Minibinder design against a Komagataeibacter carboxypeptidase regulatory-like domain-containing protein

The target was a carboxypeptidase regulatory-like domain-containing protein from Komagataeibacter, or possibly one domain of it, with this sequence: MSTVTSVLCRRLWLVLGLVPLASGLAGWRSASAKQVGLEPETLAWSQQAGSANIRGVGFSTFFKPDRPRSVRGHQVTTTCSGRDVQLIPQNTYTGKLVDRMFRHNRADDPRMVTVEVAQFIRHTTCDSEGQFAFPNVPAGAWYVVTTVGPVDKPGGVIVKDASTIDNHTTIVRAQWKWGWPPSWRHPPSLW

The binder began as this 63-residue design: MYIDGFKLSPSDVTQVLSNDDGTEVIVRFRVKNEDGKPYLVKPLFVKKDGRYYVDEYIIIPAD

A model of the two together, with the target as the first chain:
């Protein structure tokens, strides 16, 4: 009669093993609900194919003096070559997101770009000349985010607004445009 | 046309990117500097009041 007793004990052990796993999943779903500022329904338009196109270039220019503190020199161009380009649909949340990317000079931090917002972000890579494209996108308002500088350096994050229209190509110039000398905001040492 | 010491001629054009109404145009020129080293020079044109102006330009070494 020892065989019957052994079977009953093992069956009870298996039932207890499933309950803690379900509780853990419920906890994760509750934590994900704290992303209330995203408003994903306002971004659903961006997840379909469209007839608009984006073509663009990512670059920055700065003045390199011939000697330290000289007023003579030349302009130097650096590009987004080899860098990721993000196309992010606009709402209040993504506006704050790209502002944080710019202020912290980081476009790929997983603490900023969570799984929930990442589902709306399109990606491409700048070619060797700093050019990029997003073909067949919906009409709408977007942020274009990229980084300029050699890929082995931190670089400088650029954020640009872009508007798309069905059956039209929008040219995006993802460049630093500032009212001050470039050396004040992003010193050449970042490139 | 000259940009940053490079002479740009229509025969040097290797690419044109434009939006549909031609109000924003990027033109790529392949030219050599005074030492004979090849460069890509890319003026960025905007159209204002029916005229084209160079808004910015990109200069990179050619591969």
């Amino acid at each position: 009669m020892s065989t019957v007793t052994s079977v009953l004990c093992r069956r009870l052990w298996l039932v207890l093993g499933l309950v803690p796993l379900a509780s853990g999943l419920a906890g994760w779903r509750s934590a994900s609900a704290k992303q209330v500022g995203l408003e994903p329904e306002t971004l659903a338009w961006s997840q379909q194919a469209g007839s608009a196109n984006i073509r663009g270039v990512g670059f920055s220019t700065f003045f390199k003096p011939d000697r330290p503190r000289s007023v003579r020199g030349h302009q130097v161009t650096t590009t987004c070559s080899g860098r990721d380009v993000q196309l992010i649909p606009q709402n209040t949340y993504t506006g704050k997101l790209v502002d944080r990317m710019f202020r912290h000079n980081r476009a790929d931090d997983p603490r900023m770009v969570t799984v929930e917002v990442a589902q709306f972000i399109r990606h491409t890579t700048c070619d060797s000349e700093g050019q990029f494209a997003f073909p067949n996108v919906p009409a709408g308002a977007w942020y274009v985010v990229t980084t300029v500088g050699p890929v082995d350096k931190p670089g400088g994050v650029i954020v640009k607004d872009a508007s798309t229209i069905d059956n039209h190509t929008t040219i995006v110039r993802a460049q630093w445009k500032w009212g001050w000398p470039p050396s004040w905001r992003h010193p050449p040492s970042l490139w | 046309m000259y940009i940053d010491g490079f002479k740009l001629s229509p025969s040097d054009v290797t690419q044109v990117l434009s939006n549909d109404d031609g109000t924003e145009v990027i033109v790529r020129f392949r030219v050599k500097n005074e030492d004979g080293k090849p460069y890509l020079v890319k003026p960025l044109f905007v159209k204002k009041d029916g005229r084209y102006y160079v808004d910015e330009y990109i200069i990179i070494p050619a591969d």

The site lay mostly on the target's strands, where hydrophobic V57, F59 and I171 were accompanied by polar T77, Q131, T169 and Q175 and basic R55 and R173. A target loop supplied acidic E129. All structures and outcomes were computed rather than measured, so each effect rests on a prediction of the interface.

1. The first step made L40V in binder strand 5. The starting design could not be placed reliably on the target, so the contacts of L40 were unknown. Predicted binding after L40V was far better than that of the start. V40 rested against target E129, and the shorter side chain probably fitted there more easily. This variant became the running best.

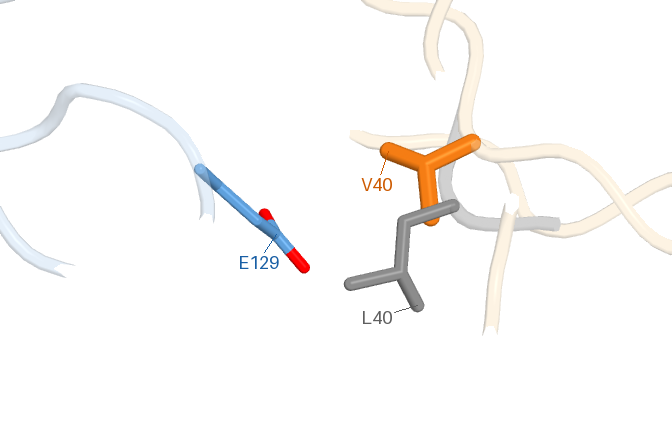
L40V beside target E129, with the old side chain gray, the new one orange and target residues blue. In every panel, a dashed line is a polar contact in that particular model; the text follows the consensus of the predictions, so the two can differ.

2. V40I+I58M altered that valine and a strand 6 isoleucine lying against target V57, F59 and T77. In silico, the pair lowered affinity sharply, and it was dropped. M58 kept the same partners, but I40 only grazed target E129, and hydrogen bonds to target T169 and Q175 disappeared. Extra bulk at binder position 40 or methionine's flexibility could have been responsible.

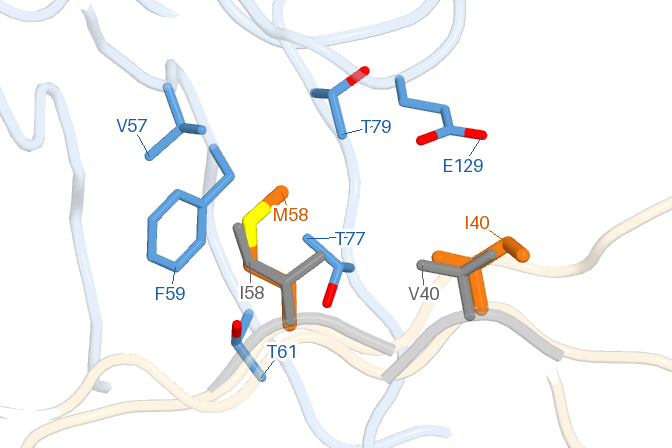
V40I+I58M with target V57, F59, T77 and E129.

3. K42D reversed the charge of a strand 5 lysine that formed a salt bridge with target E129 and a hydrogen bond with target Q131. The substitution made the binder bind far worse in the prediction and was discarded. No dependable pose remained, plausibly because attraction to target E129 had turned into repulsion.

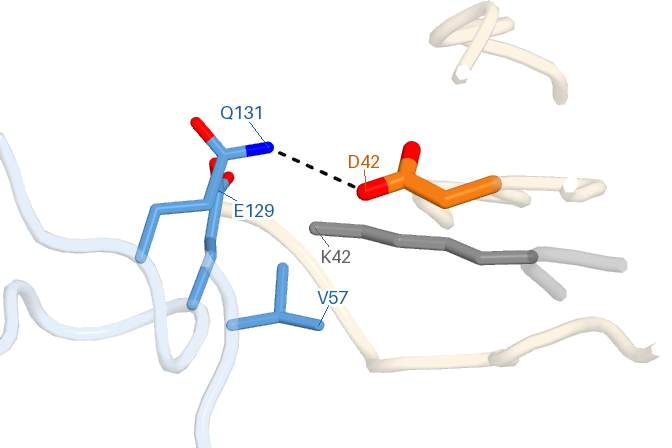
K42D with target V57, E129 and Q131.

4. E56T shortened a strand 6 glutamate that leaned on target F59 and hydrogen-bonded to target Q175. The variant was predicted to lose a great deal of affinity, so E56 stayed. T56 still met target F59 but no longer reached Q175, and binder Y57 lost its backbone hydrogen bond to target T61. Threonine's hydroxyl probably sat too close to the backbone to reach the glutamine.

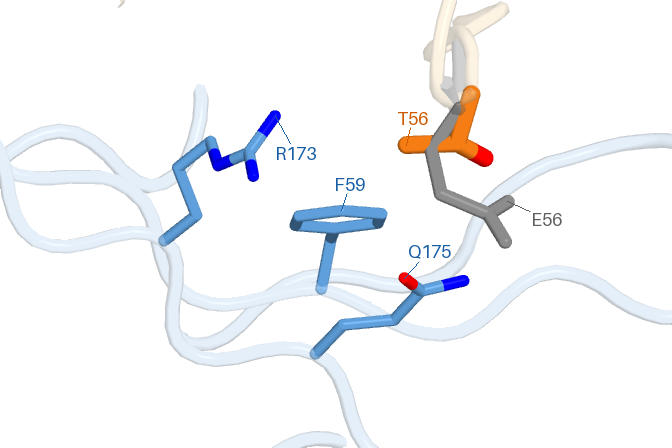
E56T with target F59, R173 and Q175.

5. Q15R+D20E changed a strand 3 glutamine that brushed target R55 and Q131, and a loop aspartate that touched target H168 and hydrogen-bonded to the backbone of target T169. Modelled binding was far worse than that of the running best, and neither substitution was kept. The variant had no reliable placement. Repulsion from target R55 or an overlong loop side chain might explain this.

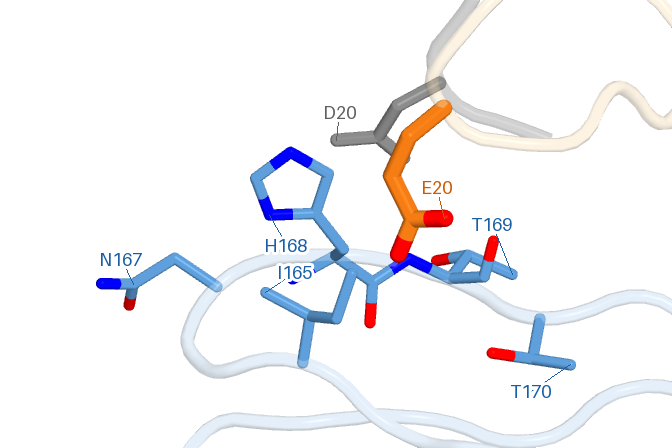
D20E, laid onto the earlier design's pose, with target N167, H168 and T169.

6. D20T+K42M replaced the aspartate beside target H168 and T169 and the lysine bonded to target E129 and Q131. In silico, the pair raised affinity greatly, and it became the running best. T20 kept the aspartate's contacts and added a backbone-to-backbone hydrogen bond with target T169. M42 lay against target E129 without the lysine's polar bonds. Binder Q15, L17 and N19 gained contacts with target Q131, R55 and I171 respectively, while binder D4 and Y57 lost hydrogen bonds to target Q75 and T61. Closer seating of strand 3 and its loop may have driven the gain, but neither substitution could be credited alone.

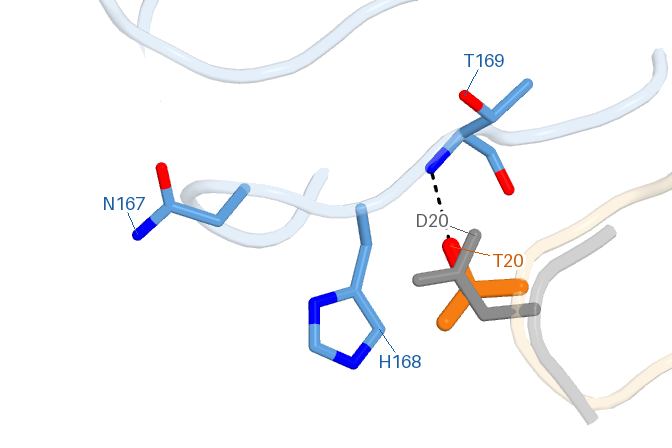
D20T with target N167, H168 and T169.

7. N33D+E34K changed a strand 4 residue and its loop neighbour, neither in sustained contact with the target. The pair made the binder bind about the same in the model and was not adopted. The new side chains also found no lasting partner, which probably explains why their charges mattered little.

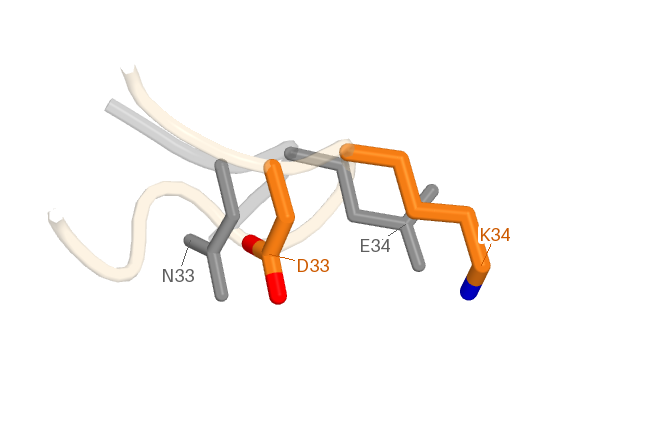
N33D+E34K, with no target residue near enough to draw.

8. S18I+D55R replaced a strand 3 serine that skimmed target T169 and I171 and a strand 6 aspartate salt-bridged to target R173. The variant was predicted to lose affinity and was set aside. I18 remained marginal, while R55 touched target W191 and brought a positive charge close to target R173. The charge reversal was the likelier cause, though it was not tested alone.

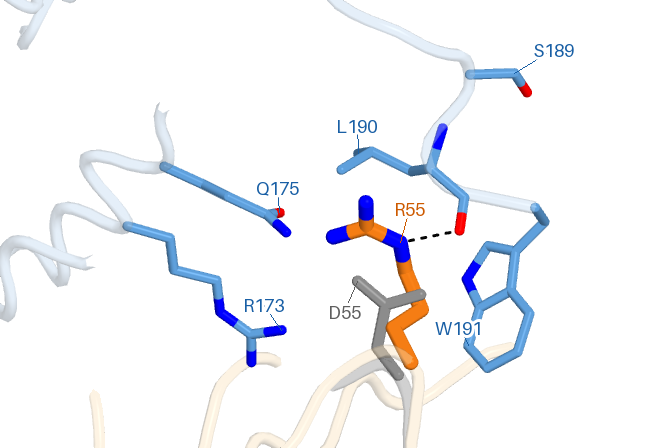
D55R with target R173, Q175 and W191.

9. E56N+D63Q changed the glutamate contacting target F59 and Q175, along with the binder's C-terminal residue, which had no regular partner. Computed binding was on par with that of the running best, which stood. N56 retained both the contact with target F59 and the hydrogen bond to target Q175, while Q63 just reached target S128. Set against the threonine result, this suggested that the hydrogen bond mattered more than the charge.

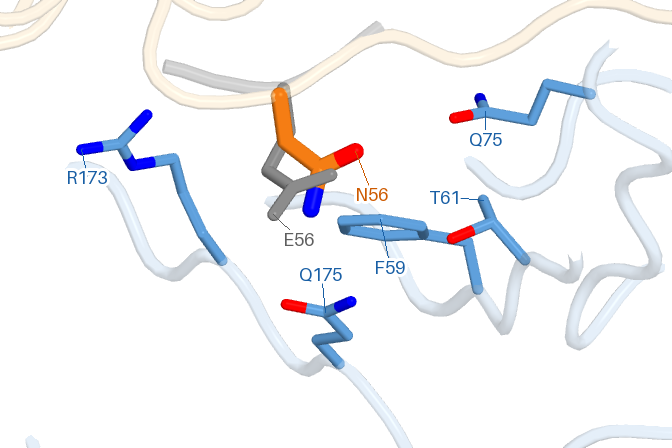
E56N with target F59, R173 and Q175.

10. L44F+I60L changed a strand 5 leucine resting on target F59 and R173 and a strand 6 isoleucine against target E129. In silico, affinity hardly moved, and the pair was not kept. F44 additionally reached target V57, and L60 target T77 and T79, but binder N19, I26 and M42 lost their contacts. The gains and losses may have cancelled.

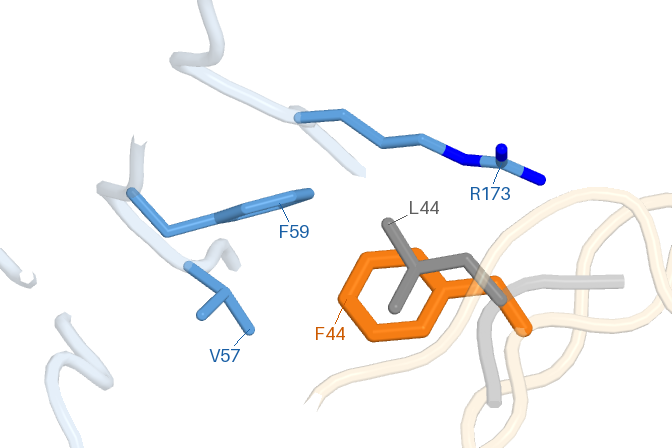
L44F with target V57, F59 and R173.

11. M42N+L44E put polar side chains in place of the methionine against target E129 and the leucine on target F59 and R173. The pair made the binder bind far worse in the prediction and was rejected. No trustworthy pose emerged. Loss of nonpolar surface on strand 5, with a charge introduced beside target F59, was a plausible cause.

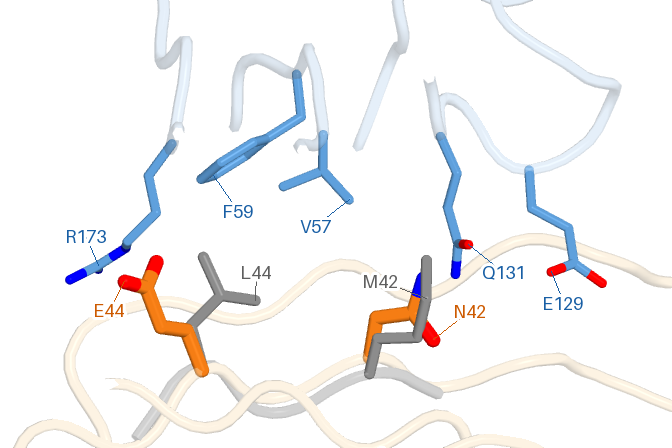
M42N+L44E, laid onto the earlier design's pose, with target F59, E129 and R173.

12. L17Y enlarged a strand 3 leucine that lay along target R55. The variant was predicted to suffer a large loss of affinity, so L17 stayed. Y17 kept that contact and added a hydrogen bond to target Q131, while binder L44 reached target V57. These contacts did not explain the loss.

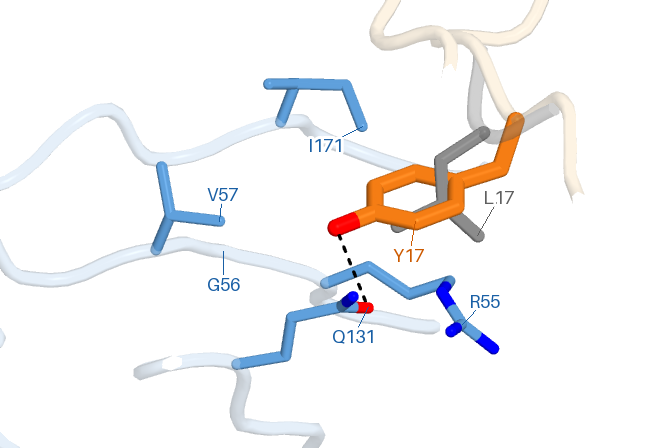
L17Y with target R55, V57 and Q131.

13. M42Y put an aromatic ring in place of the methionine touching target E129. Predicted binding was far worse than that of the running best, and M42 was retained. Y42 hydrogen-bonded to target Q131 and the backbone of target E129. However, binder L17 left target R55, binder I58 left target T77, and binder I59 lost its backbone hydrogen bond to that threonine. The rigid ring may have shifted the binder at the expense of contacts elsewhere.

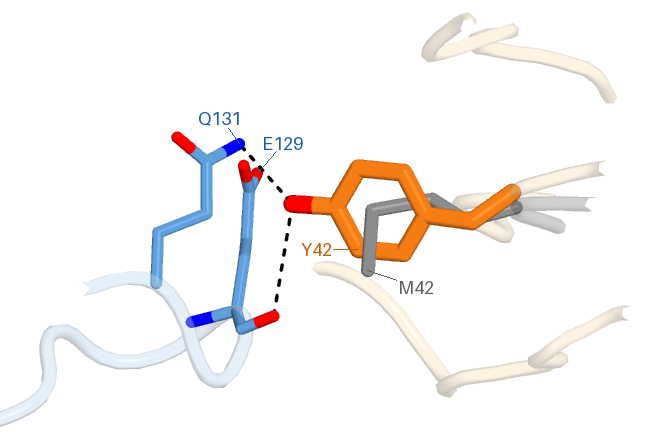
M42Y with target E129 and Q131.

14. L44F, this time alone, replaced the leucine on target F59 and R173. In silico, it left affinity essentially unaltered, and the running best stood. F44 again reached target V57, and binder N19, I26 and M42 again lost their contacts. The larger ring seemed to redistribute contact without a net benefit.

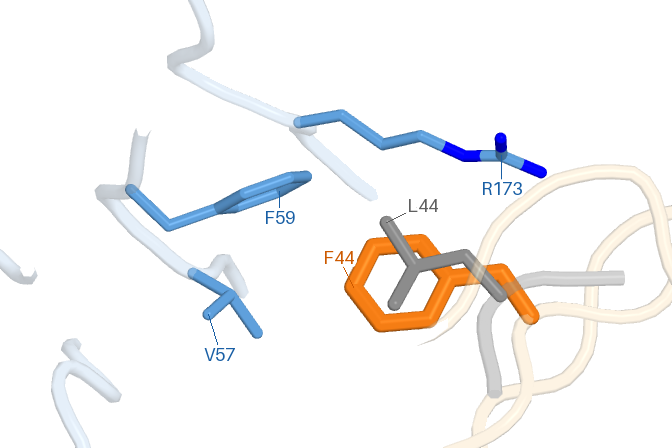
L44F with target V57, F59 and R173.

15. V46I+E56N changed a strand 5 valine at the fringe of target R173 and the glutamate contacting target F59 and Q175. The pair made no appreciable difference to modelled binding and was not carried forward. I46 stayed peripheral, and binder D4 gained a hydrogen bond to the backbone of target Q75. N56 again held the bond to target Q175, which probably accounted for its being tolerated.

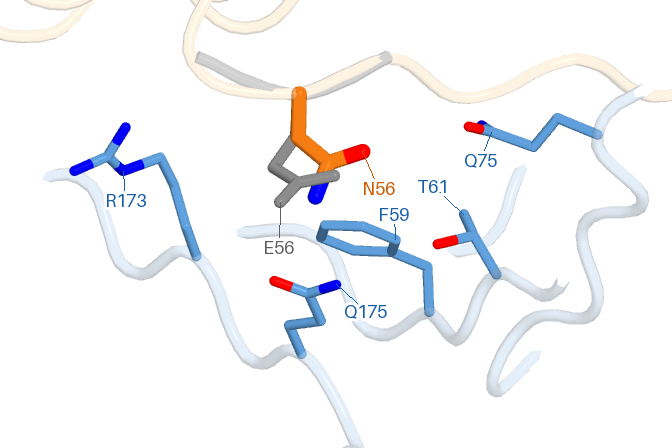
E56N with target F59, Q75 and Q175.

The best design overall came from step 6, carried D20T+L40V+K42M, and was predicted to bind far better than the start: MYIDGFKLSPSDVTQVLSNTDGTEVIVRFRVKNEDGKPYVVMPLFVKKDGRYYVDEYIIIPAD

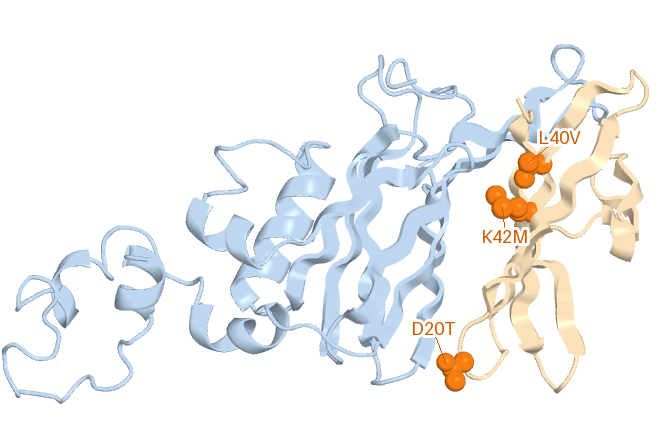
The final complex, with the target pale blue, the binder pale orange and side chains that differ from the start as orange spheres.

The predictions favored a nonpolar center, with binder I26, L44 and I58 covering target V57, F59 and I171. Leucine or phenylalanine served at binder position 44. Backbone hydrogen bonds ran from binder T20 to target T169 and from binder I59 to target T77, and leucine suited binder position 17, against target R55, far better than tyrosine.

Around target E129, the predictions favored a small valine at binder position 40 and methionine at 42, the latter tested only together with T20. Binder R28 and R30, never varied, supplied the salt bridges there. The preferred designs also had an acid at binder position 55, facing target R173, and a side chain at 56 able to hydrogen-bond to target Q175, either glutamate or asparagine.

On the binder, the predictions disfavored aspartate or tyrosine at 42, leucine at 40 and threonine at 56. They also went against V40I+I58M, Q15R+D20E, S18I+D55R and M42N+L44E, although the blame within each pair remained unresolved. Added contacts were a poor guide, since both tyrosine substitutions made new hydrogen bonds and still greatly reduced predicted affinity.